The surface this binder covered, on a bacterial lectin, was built mostly from loops, with short stretches of strand and helix. It offered a leucine and a proline for nonpolar contact, histidines for hydrogen bonds, and two positively charged arginines.

Target sequence: MRSPVKVSLLAAFGALSLASCSQMQSAVQPSNPTTFFVTSVGNGNGANFGGLAGADRHCQTLAAAVGAGQRTWRAYLSTNDMGGAAPVHARDRIGKGPWTNARGVVVAQNVDELHGNNNLTKQTAITEKGEVVKGRGDTPNEHDVLTGSTPDGRAAPQTCSNWTSGGEGAAIVGHHDRIGLNTSPPMLSWNSSHPTRGCSHEALKATGGAGLLYCFAAD

Starting minibinder, 64 residues: MTEKEVLADPELARKFRAYARRVLRRYLAEFGGKATPESITDEINEALSQLVWAVNQGELETLL

In silico complex, binder last:
């Protein structure tokens, strides 16, 4: 019977046209304009991300899950000169900005502003899902973010063996909520507060961490 | 020094207890309605870790 086949062909043609329109609209408009987030979760291995490449892959995976995967994502992490290699500075990895969180808020216009008077607070340093990260005063306290960095975004000595240790060592963290045990400048630093107790998931947890990263779109 | 060594040293242990009381009072003033046994333990653990780090950096007097 030719009527059911004709109706099926028209429906298939119409469905194909609608799908083509939807794909073209998605390609013209950014599906998710986010260019900065705090990771909603660590990788379960403490500070061992398998180096910078593994940390960047963690950022990329989380960004892709919320429709921002077309950008190139970099973890805000430094590496030291372990093994005779040149240090890598977090400030040099993250692109030029501006950076906007999942709620459309600009957290910094450029690298110099990020390392100066930026707009990072508990309410703006949010996850890829647009959620406020638990911090000091919450249960659990997860206000530590791994950076391995000085306040100006350069390599610090403590990087958990350049992000390959899930056991011995320490890494510099920052406080995404800009508060800590006291009001000294390190405790209020988003990127350079203090070292961890160790590099395992349990060591990070013991002082208010969960293996969280800052992720920036570098393009 | 390690955390175990700090706690075994009578003078450092006294300084730690004084520091931890100060930290906890401030914590309870800021977050008392949210405090749990777990969150209080986390604050004490962080205070110990910070003090041990300050000892090892020669910055204990700055911390205190």
């Amino acid at each position: 019977m030719r009527s059911p086949v004709k109706v099926s062909l028209l429906a298939a043609f119409g469905a194909l046209s609608l799908a083509s329109c939807s794909q073209m609209q998605s390609a013209v408009q950014p599906s998710n304009p986010t260019t900065f987030f705090v990771t909603s979760v660590g990788n379960g291995n403490g500070a061992n991300f398998g180096g910078l490449a593994g940390a960047d892959r963690h950022c990329q995976t989380l960004a892709a899950a919320v429709g921002a995967g077309q950008r190139t994502w970099r973890a805000y992490l430094s590496t030291n000169d372990m093994g005779g290699a040149a240090p890598v500075h977090a400030r040099d990895r993250i692109g030029k900005g501006p950076w906007t969180n999942a709620r459309g808020v600009v957290v910094a216009q450029n690298v110099d502003e990020l390392h100066g008077n930026n707009n990072l607070t508990k309410q703006t340093a949010i996850t890829e899902k647009g959620e406020v990260v638990k911090g000091r005063g919450d249960t659990p306290n997860e206000h530590d973010v791994l950076t391995g960095s000085t306040p100006d975004g350069r390599a610090a000595p403590q990087t958990c063996s350049n992000w390959t240790s899930g056991g011995e060592g320490a890494a510099i963290v920052g406080h995404h909520d800009r508060i800590g045990l006291n009001t000294s400048p390190p405790m209020l630093s988003w990127n350079s507060s203090h070292p961890t107790r160790g590099c395992s998931h349990e060591a990070l947890k013991a002082t208010g961490g969960a293996g969280l990263l800052y992720c920036f779109a570098a393009d | 020094m390690t955390e175990k060594e700090v706690l075994a040293d009578p003078e450092l242990a006294r300084k730690f207890r004084a520091y931890a009381r100060r930290v906890l009072r401030r914590y309870l003033a800021e977050f008392g309605g949210k405090a749990t046994p777990e969150s209080i333990t986390d604050e004490i653990n962080e205070a110990l870790s910070q003090l041990v780090w300050a000892v090892n950096q020669g910055e204990l007097e700055t911390l205190l």

Below, residues numbered above 100 belong to the target and the rest to the binder. At the start, the binder's first helix reached Arg197, its second lay against the loops carrying Arg136 and Leu181, and its third met all three residues as well as His194 and Pro195.

Each trial altered the template, meaning the best design so far. All structures and changes in binding described here were predicted, not measured.

## Trial 1: Arg26Phe and Ser49Val

Computationally, the binder carrying Arg26Phe and Ser49Val bound far more favorably than the starting design, and it became the template. In helix 2, Phe26 traded arginine's hydrogen bond to the Leu181 backbone for packing against that leucine, while still touching Asn182. In helix 3, Val49 rested against Arg197, which serine had only grazed. Better nonpolar contact probably helped, though neither substitution was tested alone.

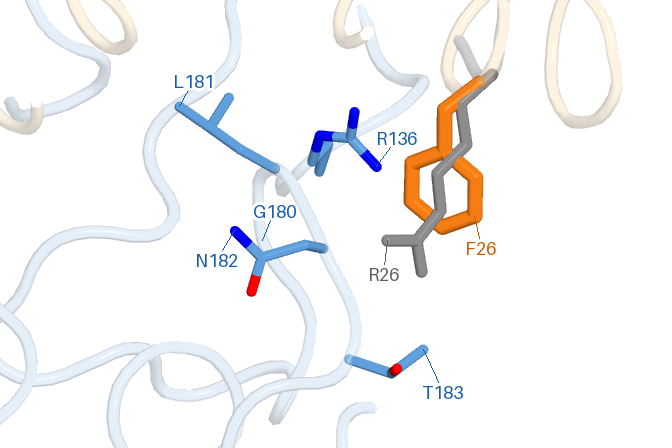
Arg26Phe is shown with the old side chain in gray, the new one in orange, and target residues including Leu181 and Asn182 in blue. Each close-up shows one of several predicted models, with close polar atoms joined by dashes; a bond that most other predictions lack is treated as absent in the text.

## Trial 2: Glu46Leu and Leu63Asn

The predicted effect of Glu46Leu with Leu63Asn was weaker binding. Leu46 kept glutamate's contact with Leu181 and His194 but lost its hydrogen bonds to His175 and His194, which may have outweighed any relief from repulsion by Asp144. In helix 4, Asn63 also gave up a faint contact with Asn182.

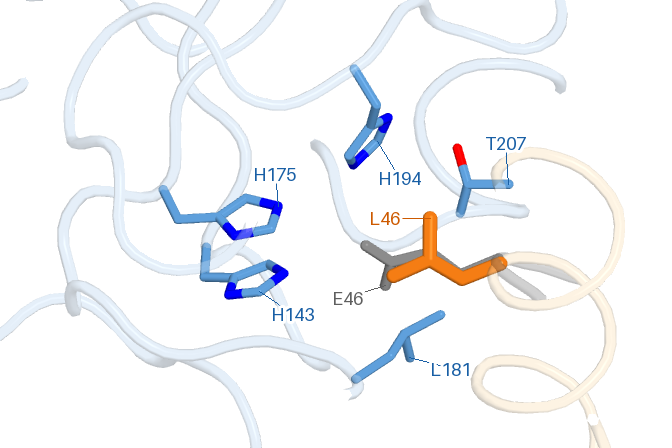
Glu46Leu is shown among the target's His143, His175, Leu181 and His194.

## Trial 3: Leu48Glu

Leu48Glu was predicted to bind more loosely than the template. Glutamate formed a salt bridge with Arg197, which leucine had only brushed, so the contacts did not explain the decline.

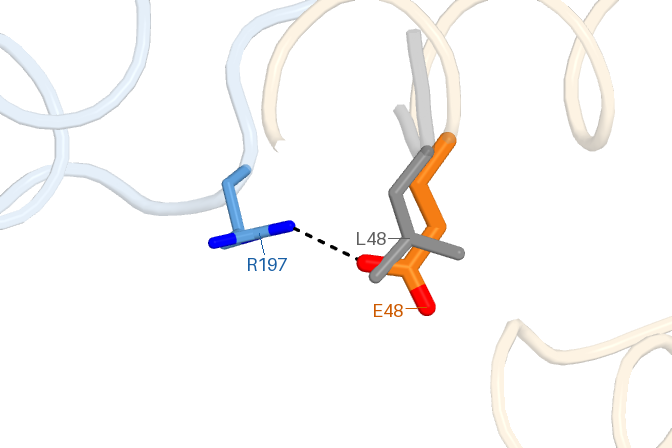
Leu48Glu is shown beside the target's Arg197.

## Trial 4: Glu3Asp

With Glu3Asp, predicted affinity fell far below the template's. Glu3, in helix 1, had lain against Arg197 and formed a salt bridge with it. Aspartate carries the same charge on a shorter chain and may not have reached, but this variant could not be placed reliably on the target.

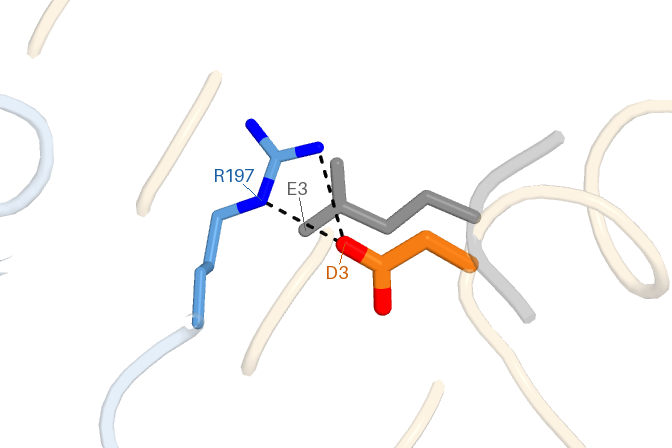
Glu3Asp is shown with the target's Arg197.

## Trial 5: Trp53Phe

Once Trp53Phe was introduced, binding was expected to increase, and this variant became the template. Tryptophan, in helix 3, had touched both Gln158 and Pro195, whereas phenylalanine kept only the proline. Aromatic faces pair well with proline rings, and the smaller one may have fitted more comfortably.

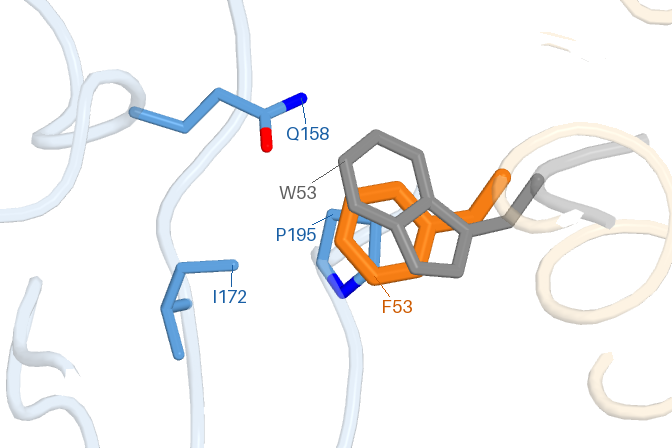
Trp53Phe is shown near the target's Gln158, Ile172 and Pro195.

## Trial 6: Lys34Asp and Phe53Tyr

The variant with Lys34Asp and Phe53Tyr was modelled as binding less tightly than the template. Tyr53 stayed against Pro195, while Asp34 lost lysine's light contact with Gly137 and Asp138. Either the added hydroxyl or a negative charge near Asp138 could have been responsible.

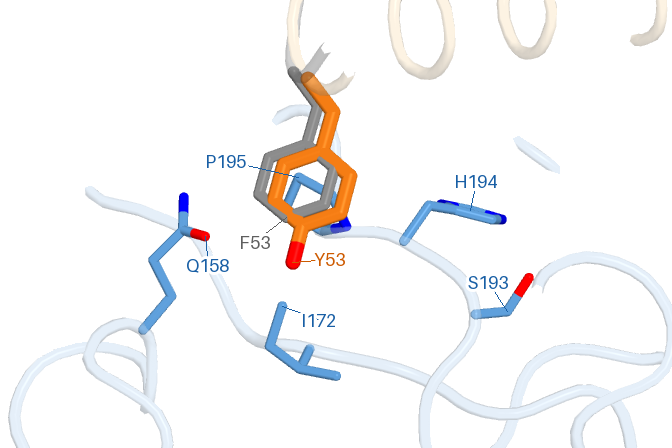
Phe53Tyr is shown near the target's His194 and Pro195.

## Trial 7: Tyr27Trp

Computationally, the Tyr27Trp binder bound far less favorably than the template. Tryptophan settled against Arg136, which tyrosine had scarcely reached, and Glu46 gained a hydrogen bond to His143. These added contacts left the large decline unexplained.

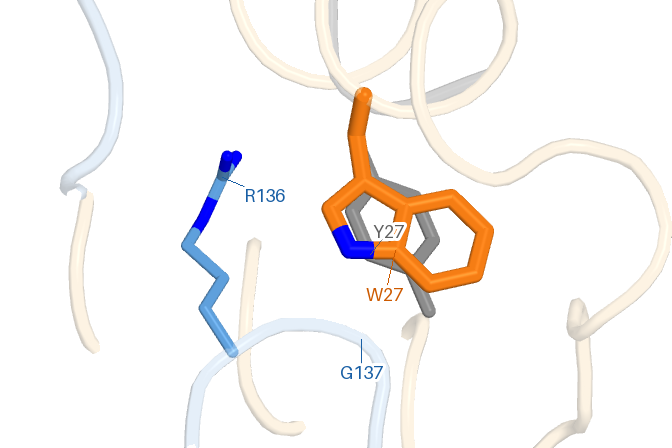
Tyr27Trp is shown beside the target's Arg136 and Gly137.

## Trial 8: Phe31Gln and Lys34Ser

The predicted effect of Phe31Gln with Lys34Ser was much weaker binding. Phe31 had covered Arg136 and Gly137, but glutamine only skimmed the glycine, and Ser34 made no lasting contact. A flat ring suits the exposed backbone around a glycine, so its loss was a plausible cause, although the substitutions were not separated.

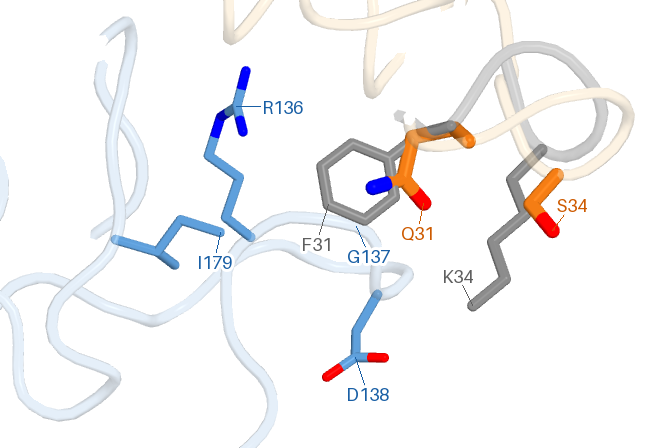
Phe31Gln and Lys34Ser are shown with the target's Arg136, Gly137, Asp138 and Ile179.

## Trial 9: Val23Leu

Val23Leu came out far looser than the template in the prediction. Like valine, leucine touched Leu181, but Phe26, one helical turn away, lost its contacts with Leu181 and Asn182. The longer side chain may have crowded its neighbor off the loop.

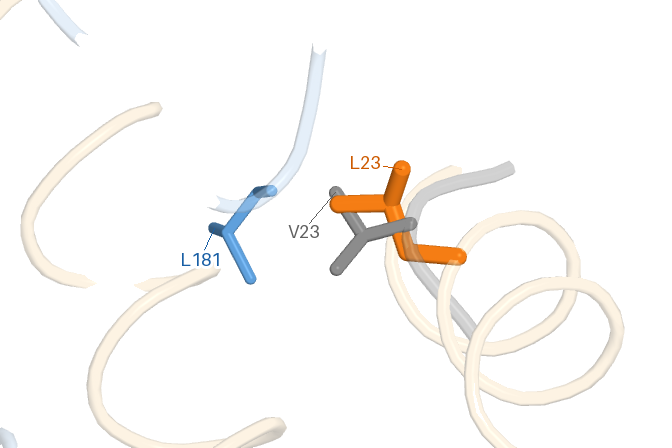
Val23Leu is shown next to the target's Leu181.

## Trial 10: Val23Glu

With Val23Glu, computed affinity was greatly diminished. Glutamate made only glancing contact with Leu181 and Asn182, and Phe26 again lost both. Glu46 gained a hydrogen bond to His143 but stopped packing against His194. A longer, charged side chain seemed ill suited to valine's place beside the leucine.

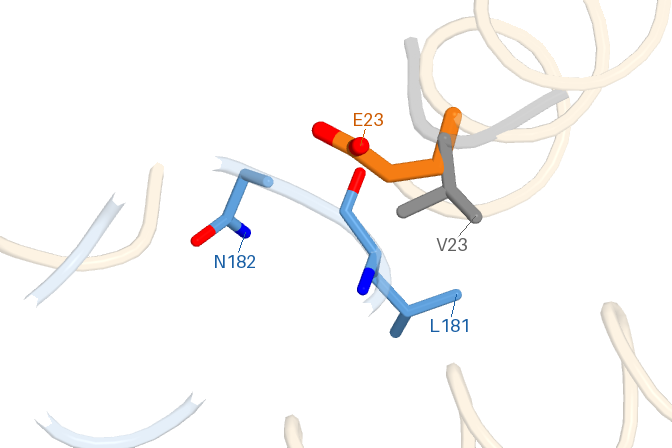
Val23Glu is shown with the target's Leu181 and Asn182.

## Trial 11: Val23Ile and Glu38Asp

With Val23Ile and Glu38Asp in place, binding was expected to decrease. Isoleucine preserved the Leu181 contact, and position 38 had no stable partner on the target before or after. Extra bulk at position 23 may have mattered, but the contacts showed no clear cause.

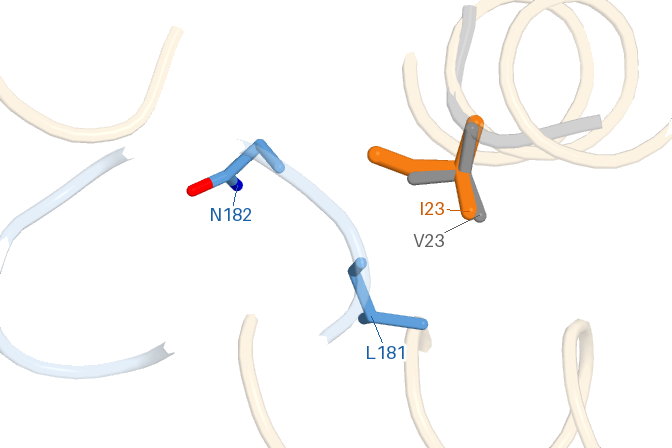
Val23Ile is shown beside the target's Leu181 and Asn182.

## Trial 12: Val23Met

The Val23Met variant was predicted to bind less tightly than the template. Methionine reached Asn182 as well as Leu181, while Phe26 lost contact with both. Every replacement tried here was larger than valine, which suggested that room was limited.

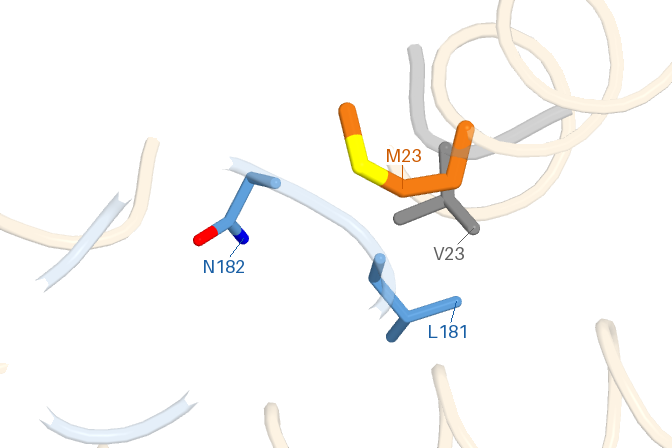
Val23Met is shown near the target's Leu181 and Asn182.

## Trial 13: Phe53Met

Computationally, the binder carrying Phe53Met bound far less favorably than the template. Methionine leaned on His194 instead of Pro195, and Phe26 lost touch with Asn182. A flexible chain apparently could not stand in for a ring against the proline.

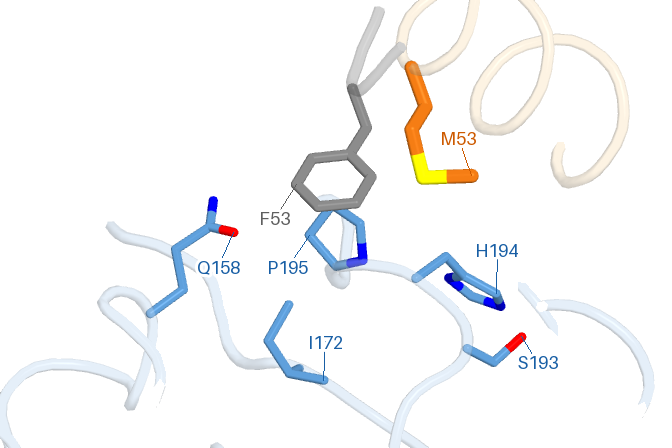
Phe53Met is shown with the target's His194 and Pro195.

## Trial 14: Glu43Leu

Glu43Leu was expected to make binding neither stronger nor weaker, and the template was kept. Position 43 exchanged a salt bridge with Arg136 for nonpolar contact with Leu181. The binder's Asp42 took over the bridge and hydrogen-bonded to Asn141, while Tyr27 settled against Arg136, perhaps compensating for the loss.

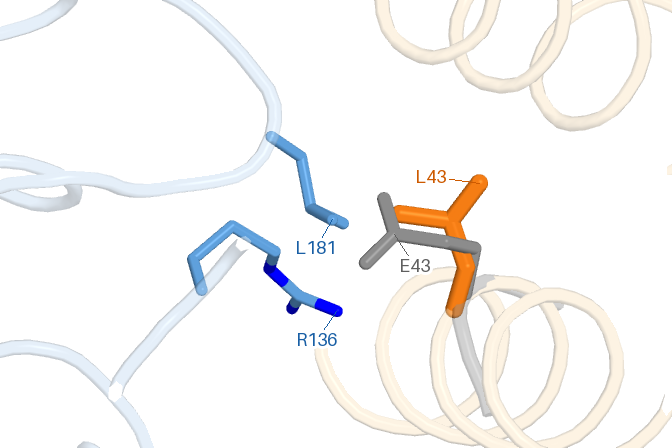
Glu43Leu is shown with the target's Arg136 and Leu181.

## Trial 15: Asp42Gln and Val49Ala

Asp42Gln with Val49Ala was about level with the template in predicted binding and was not carried forward. Where aspartate had only grazed Ala206, Gln42 hydrogen-bonded to the backbones of Asn141 and Lys205. Ala49 gave up valine's close contact with Pro195 and Arg197, so a gain and a loss may have cancelled.

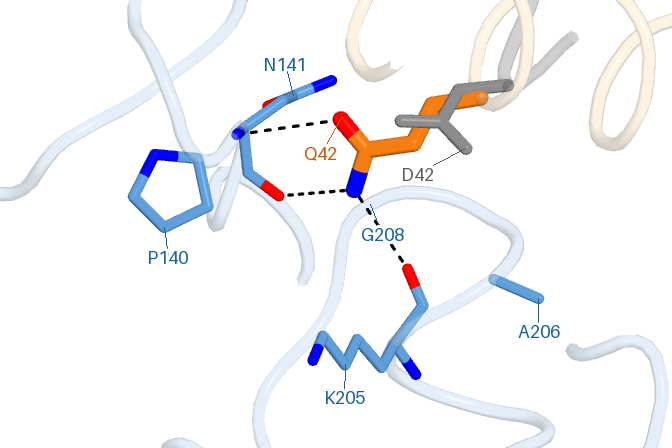
Asp42Gln is shown near the target's Asn141, Lys205 and Ala206.

## Trial 16: Phe31Ser and Asn45Tyr

With Phe31Ser and Asn45Tyr, predicted affinity dropped sharply. The pair removed the ring covering Arg136 and Gly137, along with an asparagine that hydrogen-bonded to Arg197 and the Ala206 backbone. Either loss could have mattered, and the modelled complex was too uncertain to reveal new contacts.

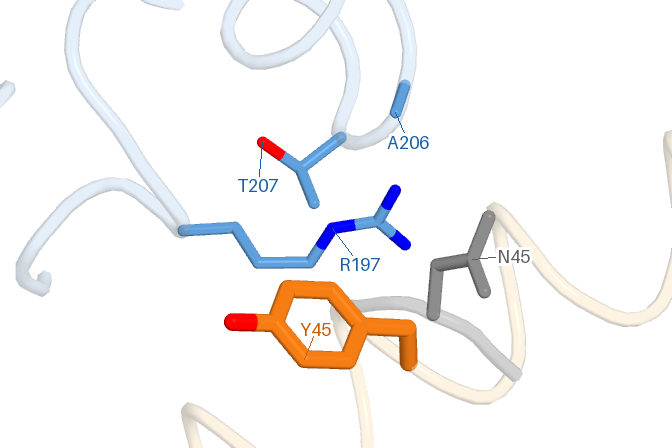
Asn45Tyr is shown with the target's Arg197, Ala206 and Thr207.

## Trial 17: Phe53Leu

Once Phe53Leu was introduced, binding was expected to decrease greatly. Leucine still touched Pro195, and Lys34 gained a salt bridge with Asp138. However, Glu46 lost its hydrogen bond to His175 and its packing against His194, and Tyr19 lost a hydrogen bond to Asn182. As with methionine, nonpolar character without a ring seemed insufficient.

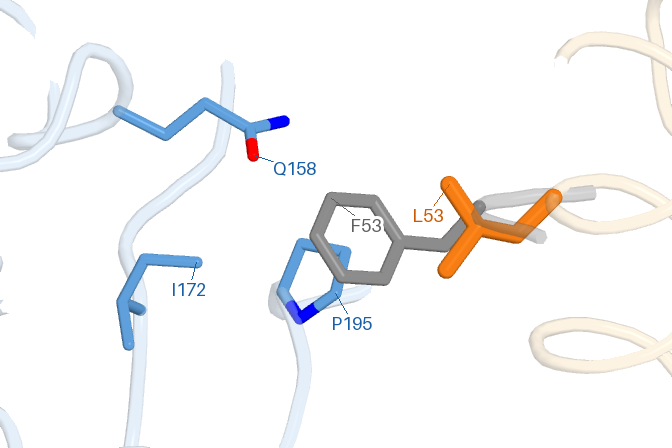
Phe53Leu is shown near the target's Gln158, Ile172 and Pro195.

## Trial 18: Gln50Val

The Gln50Val variant was predicted to bind far more tightly than the template and replaced it. Valine kept glutamine's contacts with Leu181 and His194 but not Met187. Glu46 gained a hydrogen bond to His143, while Tyr19 lost its bond to Asn182. A compact nonpolar side chain probably suited the leucine better than an amide did. The His143 bond alone was an unlikely explanation, since it had also appeared in trials 7 and 10.

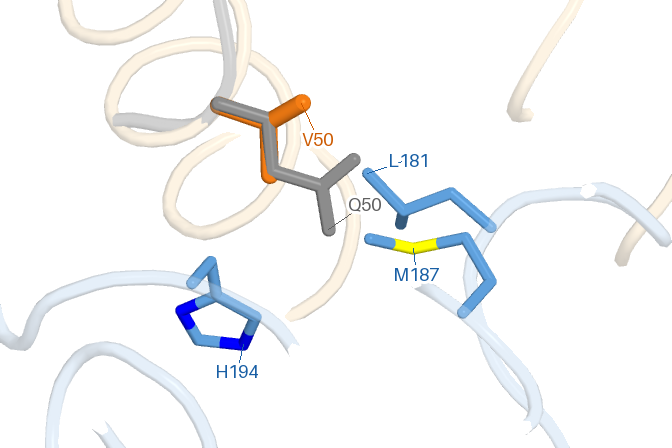
Gln50Val is shown among the target's Leu181, Met187 and His194.

## What this target wants from a binder

The best design overall combined Arg26Phe, Ser49Val, Gln50Val and Trp53Phe. It ranked far above the start in predicted binding, and its interface was modelled with confidence.

Final sequence: MTEKEVLADPELARKFRAYARRVLRFYLAEFGGKATPESITDEINEALVVLVFAVNQGELETLL

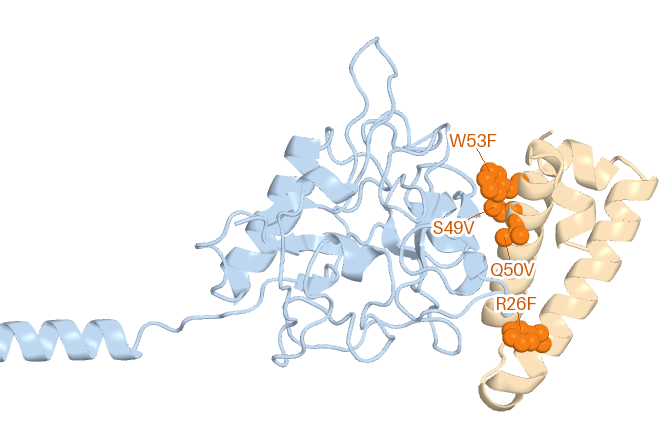
The final complex is shown with the target in pale blue, the binder in pale orange, and side chains that differ from the start as orange spheres.

The predictions favored a closely fitted nonpolar cluster around the target's Leu181, with valines at binder positions 23 and 50 and phenylalanine at 26. They also favored phenylalanine at 31, over Arg136 and Gly137, and at 53, against Pro195. Val49 lay against Pro195, Arg197 and Thr207, though its own contribution was never isolated.

The favored polar contacts were a salt bridge from Glu3 to Arg197, hydrogen bonds from Asn45 to Arg197 and Ala206, and hydrogen bonds from Glu46 to His143, His175 and His194. The evidence for positions 26, 31, 45 and 46 came only from paired substitutions. The bridge from Glu43 to Arg136 appeared replaceable.

The predictions argued against larger or charged side chains at 23, a shorter acid at 3, tryptophan at 27, glutamate at 48, and losing the ring at 53. Several of those variants gained a contact and still fared worse, so a new interaction was best judged alongside the fit of its neighbors.